# Mutating a minibinder against a Burkholderiales DUF3015 protein

The target was a DUF3015 domain-containing protein from Burkholderiales, and the sequence used may represent one domain of it.

Target sequence: MFFDKNQHSTGMSIAGAAIKFIVISAGLAGCTPAFNWREVGFDQAGVTALLPCKPDRGTRAVQLAGQSAQMSMAGCESGGAMFTLSLVEAPTEQAVKSIAQDLKDGSKATHSRQLAHGRFIAQAAIYGNPKEGHDGPGAFSAQAVETFLSNLKMAGAK

Starting binder, 65 residues: LAEWKDVEVRYVDDDDDDDDSGEWVRVRAFVLPVGRDPYGFLFIRTPDVRRPRLFAADNVEVREV

The site lay largely on the target's β-strands. Met71, Met73, Met82 and Tyr127 offered a hydrophobic surface, flanked by charged Asp56, Arg60 and Glu77. The starting binder covered it with Phe30, Leu32, Phe41 and Phe43, and made backbone hydrogen bonds from Gly40 to target Arg60 and from Leu54 to target Asp56.

All structures and binding outcomes here were computed, and none was checked by experiment.

## 1. L1F

Leu1, at the binder's N-terminus, only grazed target Lys108. With phenylalanine there, predicted binding was about the same. The ring brushed target Gly128 and Asn129, probably burying too little surface to matter. The starting design remained the running best.

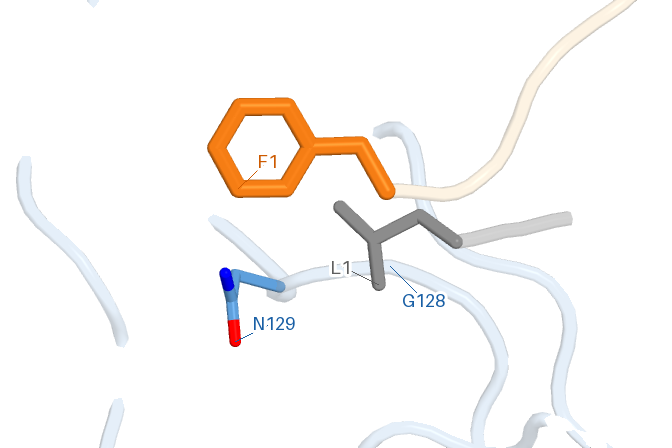
L1F near target Gly128 and Asn129, with the old binder laid onto the new pose, the old side chain gray, the new one orange and target residues blue. Dashes in these pictures mark polar contacts in a single prediction; only those that persist from model to model count as bonds in the text.

## 2. A56R

Ala56, in the binder's fourth strand, sat against target Gly58 and Arg60. Arginine left the modelled interaction essentially unchanged and was not kept. It lay along target Arg60, bringing like charges together, while binder Asp58 lost its salt bridge to that residue. The binder's Trp4 hydrogen bond and Pro33 contact also disappeared. The contacts do not explain why these losses were tolerated.

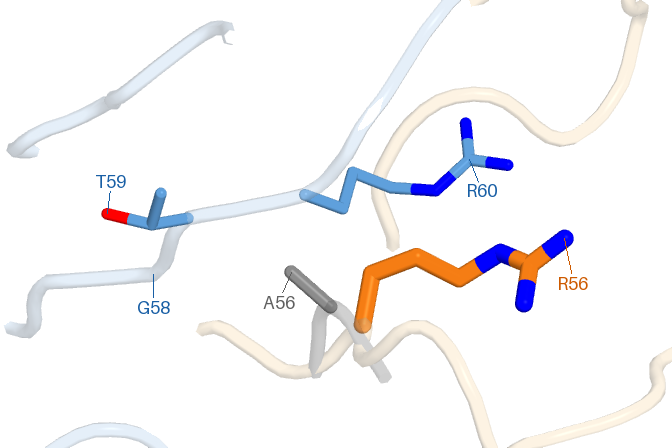
A56R with target Gly58, Thr59 and Arg60.

## 3. A56G

This mutation removed the binder methyl group that met target Gly58 and Arg60. The mutant was neither a better nor a poorer predicted binder, so alanine stayed. Gly56 hardly reached Arg60, and binder Asp58 lost both its salt bridge and its hydrogen bond to the backbone of target Ala61. Binder Phe41 gained contact with target Gly58, perhaps compensating.

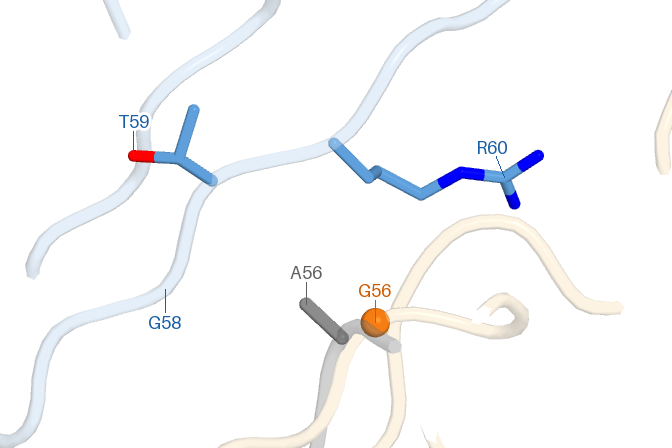
A56G beside target Gly58, Thr59 and Arg60.

## 4. A56E

Glutamate put a negative charge where binder Ala56 had touched target Gly58 and Arg60. It was predicted to weaken binding and was dropped. Instead of pairing with Arg60, Glu56 rested against Gly58 and Thr59 and hydrogen-bonded to the Thr59 backbone. Holding a carboxylate there without a charge partner may have cost more in lost hydration than the bond repaid.

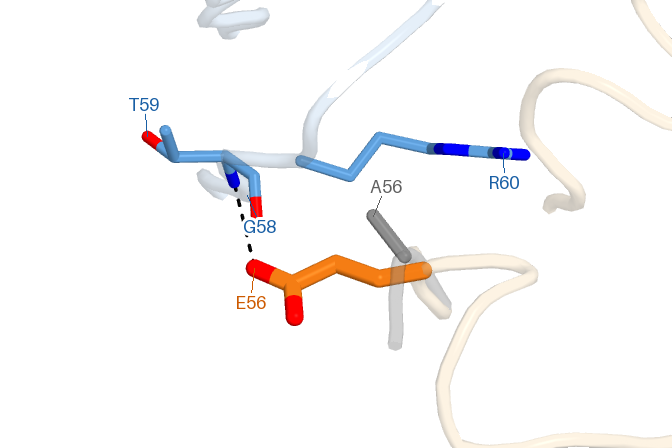
A56E and target residues Gly58, Thr59 and Arg60.

## 5. F30I

Phe30, in the binder's second strand, leaned on target Met82 and Tyr127. Isoleucine made no appreciable difference to predicted binding and was not adopted. It kept just a faint contact with Met82, while binder Pro52 met target Glu77. The aromatic ring appeared dispensable.

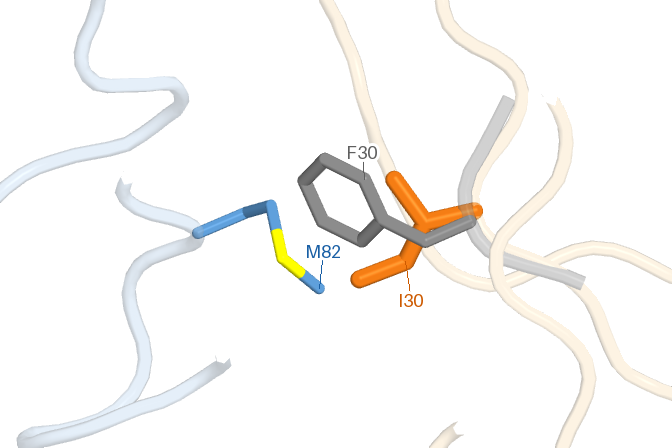
F30I near target Met82, with the old binder superimposed on the new pose.

## 6. F41Q

The binder's third-strand Phe41, which lay against target Arg60, Met71 and Met73, became polar glutamine. The modelled interaction held roughly steady, and the running best stood. Gln41 still reached Arg60 and Met73 but not Met71, the pose shifted, and binder Asp37 lost its salt bridge to Arg60. Glutamine's methylene groups may have replaced some of the ring's packing, though the shift complicated that reading.

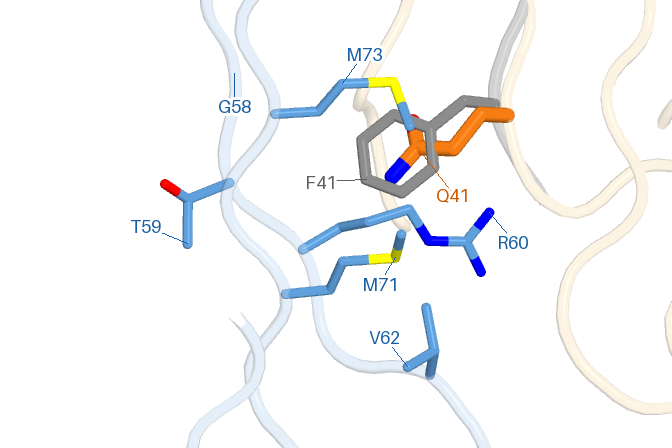
F41Q among target Gly58, Thr59, Arg60, Val62, Met71 and Met73.

## 7. L32F

Leu32, in the binder's second strand, contacted target Met73 and Tyr127. Phenylalanine was predicted to leave the complex about as stable as before and was not retained. It preserved those contacts and added target Met71 and Ser107. However, binder Trp4 lost its hydrogen bond to Glu77, and binder Pro33 and Ala56 lost contact with Lys108 and Gly58, respectively. Gains and losses may have cancelled.

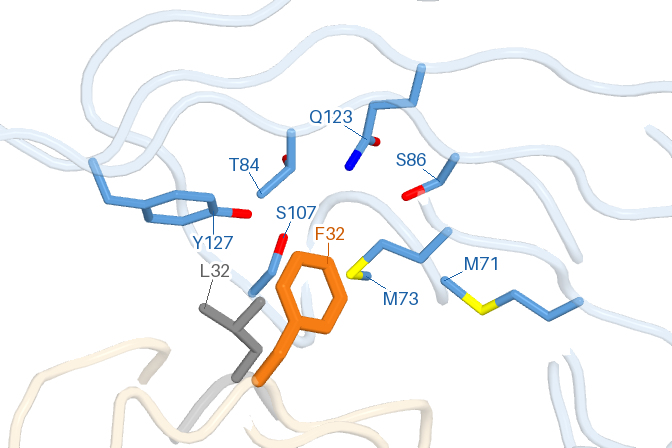
L32F surrounded by target Met71, Met73, Thr84, Ser86, Ser107, Gln123 and Tyr127.

## 8. A56V

Valine added a branched hydrophobic group at binder Ala56, next to target Gly58 and Arg60. The result was a poorer predicted binder, and it was set aside. Val56 kept alanine's contacts, while binder Asp58 lost its hydrogen bond to target Ala61. That loss was an insufficient explanation, since it also occurred with glycine. Branching close to the backbone may have fitted awkwardly where flexible arginine could adapt, but the contacts did not establish this.

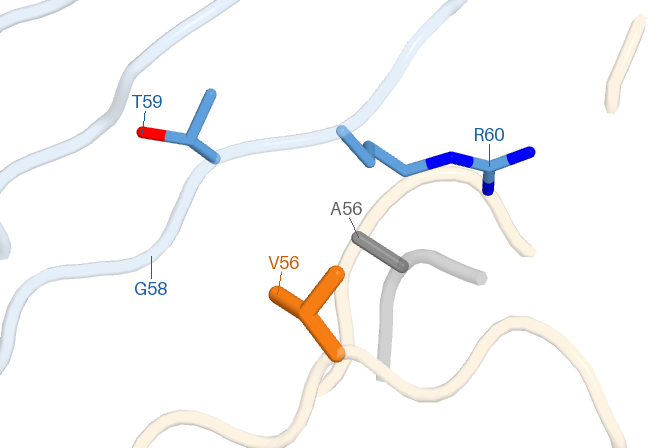
A56V alongside target Gly58, Thr59 and Arg60.

## 9. L54F

Leu54, in the binder's fourth strand, made a backbone hydrogen bond to target Asp56 and nestled against Asp56, Arg57 and Met73. With phenylalanine, the modelled interaction got weaker, so leucine stayed. The mutant kept all of these contacts and added target Gly58, but binder Pro33 left Lys108 and binder Asp58 lost its bond to Ala61. The larger, rigid ring may have disturbed the fit along the target strand, despite touching more of it.

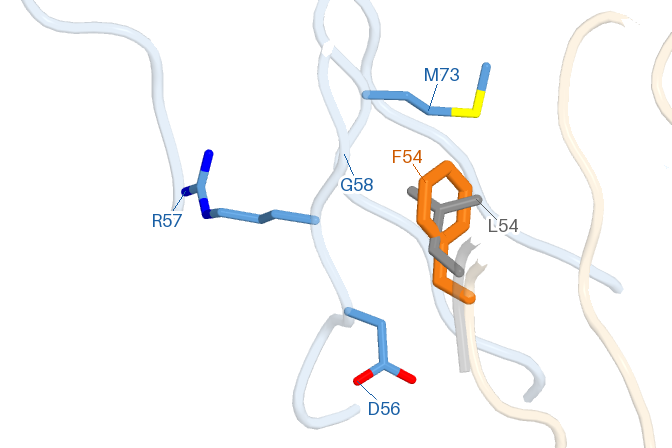
L54F with target Asp56, Arg57, Gly58 and Met73.

## 10. F43L

Phe43, in the binder's third strand, covered target Met73, Gly75, Met82 and Thr84. Replacing it with leucine was predicted to destabilize the complex, and the mutation was discarded. Leu43 retained only Met82, and binder Asp58 lost its salt bridge and hydrogen bond. Glycine leaves a shallow space on a sheet that an aromatic ring can fill, and leucine was probably too small to cover the area around Gly75.

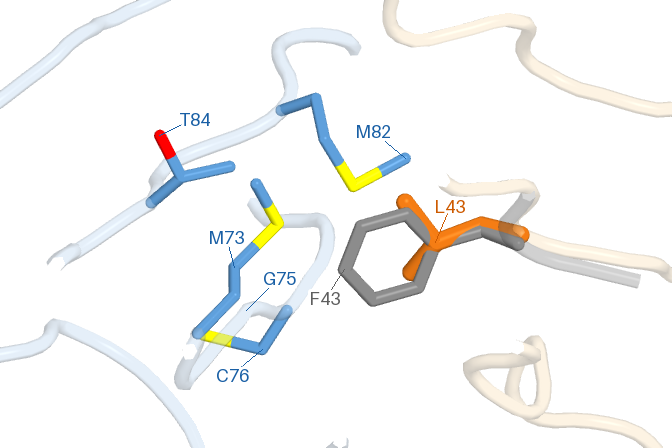
F43L facing target Met73, Gly75, Cys76, Met82 and Thr84.

## 11. E23V

Glu23 sat in a binder loop with no persistent target contact. Predicted binding stayed about level with valine, which was not carried forward. Val23 was likewise away from the target. Even so, the binder's Pro33 contact with Lys108 and Asp58 bond to Ala61 vanished, suggesting that both came and went easily and were weak explanations for other outcomes.

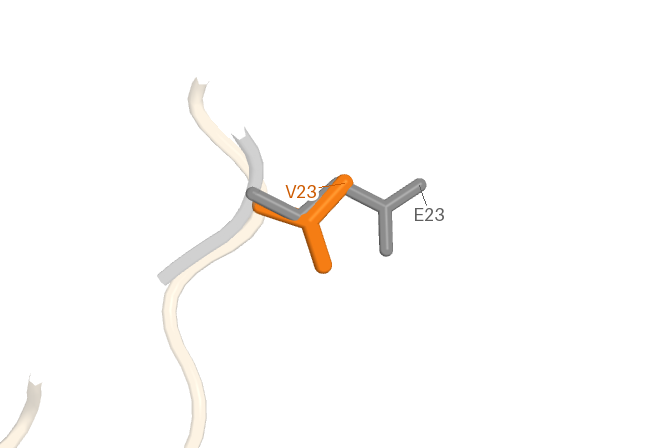
E23V, with no target residue close enough to be drawn.

## 12. R51E

Arg51, in a binder loop, formed a salt bridge with target Asp56 but also lay near positively charged Lys54. Reversing its charge neither strengthened nor weakened predicted binding noticeably, and arginine remained. Glu51 lost the bridge and only skimmed Lys54. Relief of repulsion may have balanced the lost attraction.

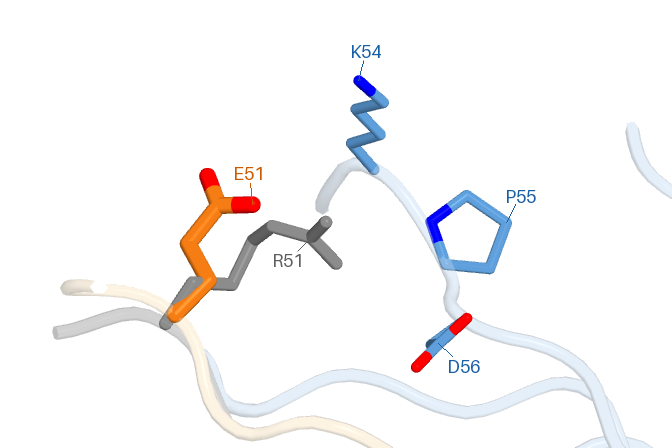
R51E near target Lys54, Pro55 and Asp56.

## 13. F30T

Small, polar threonine replaced the binder ring that touched target Met82 and Tyr127. This mutant was a comparable predicted binder and did not displace the running best. Thr30 kept Met82, while the binder's N-terminus rearranged: Ala2 left Tyr127 and formed a backbone hydrogen bond with target Gly80. Binder Trp4 also lost its bond to Glu77, and Phe43 its contact with Met73. As with isoleucine, position 30 seemed not to need a ring.

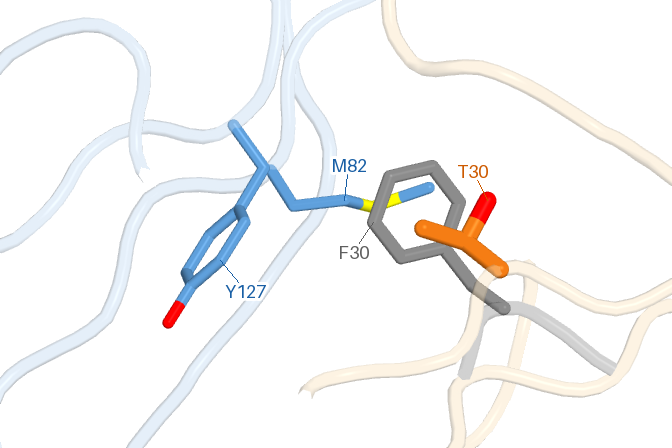
F30T with target Met82 and Tyr127.

## 14. A2V

Ala2, in the binder's N-terminal loop, rested on target Tyr127. Valine was predicted to strengthen binding, and this mutant became the running best. Val2 had the same partner, so the gain was not explained by a new contact. Its extra methyl groups plausibly covered the tyrosine ring more fully.

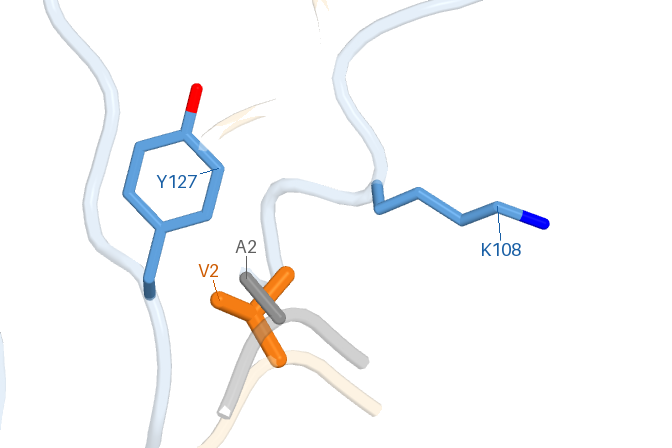
A2V beside target Lys108 and Tyr127.

## 15. R53H

In the running best, now carrying A2V, the binder's fourth-strand Arg53 only lightly touched target Asp56. The modelled interaction got weaker with histidine, and arginine was retained. His53 made similarly faint contact, leaving the cause unclear. Arginine had formed a salt bridge with Asp56 in the starting design, so shorter, mostly neutral histidine may have given up a useful electrostatic attraction.

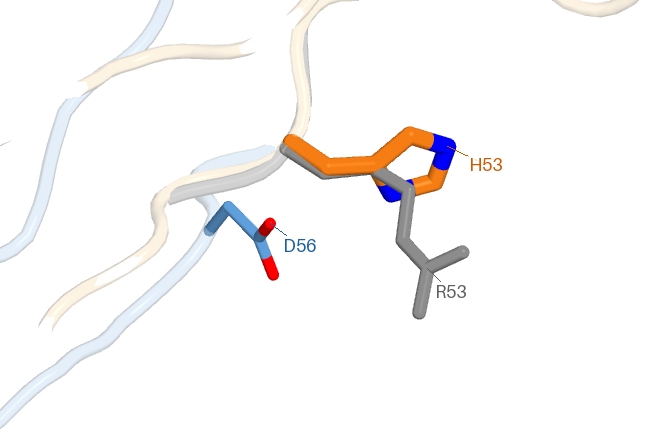
R53H next to target Asp56.

## 16. A57G

Ala57, in the loop after the binder's fourth strand, had no lasting target contact. Glycine, introduced alongside A2V, was predicted to stabilize the complex and gave a new running best. Gly57 itself just brushed target Arg60. Elsewhere, binder Leu1 and Glu3 reached Asn129, and Phe41 took over contact with Gly58 from Leu54, while binder Phe43 left Met73 and Asp58 lost its salt bridge. Greater backbone freedom may have let the binder settle differently, though no single contact accounted for the gain.

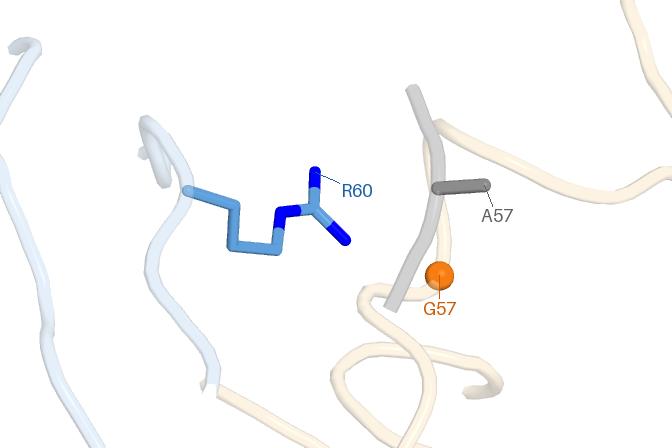
A57G near target Arg60, with the old binder overlaid on the new pose.

## The resulting design

The best design overall was A2V/A57G, a better predicted binder than the start, with a confidently modelled interface.

Final sequence: LVEWKDVEVRYVDDDDDDDDSGEWVRVRAFVLPVGRDPYGFLFIRTPDVRRPRLFAGDNVEVREV

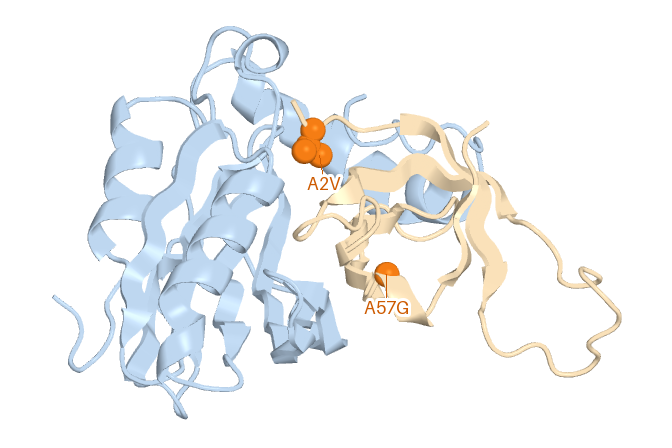
The whole final complex, with the target pale blue, the binder pale orange and the side chains that differ from the start as orange spheres.

## What the target wants from a binder

The predictions favored hydrophobic coverage of the target's sheet, with shape mattering at particular positions. Binder position 43 preferred phenylalanine to leucine over target Gly75 and Met82, whereas position 54 preferred leucine to phenylalanine beside Arg57 and Met73. Valine suited position 2 better than alanine against target Tyr127. Binder positions 30, 32 and 41 also covered this surface but tolerated the substitutions tried.

Around the edges, the predictions favored arginine over histidine at binder position 53, near target Asp56, and glycine over alanine at 57. The final model also retained backbone hydrogen bonds from binder Gly40 and Leu54, salt bridges from binder Asp37 to Arg60 and Arg45 to Glu77, and binder Val34 against Val62, Leu64 and Met71. The individual value of these contacts was not tested.

The predictions argued against valine or glutamate at binder position 56, where alanine sufficed. They also cautioned against judging by added contacts or nearby charges alone: L54F touched more of the target and A56E placed an acid near Arg60, yet both were predicted to weaken binding.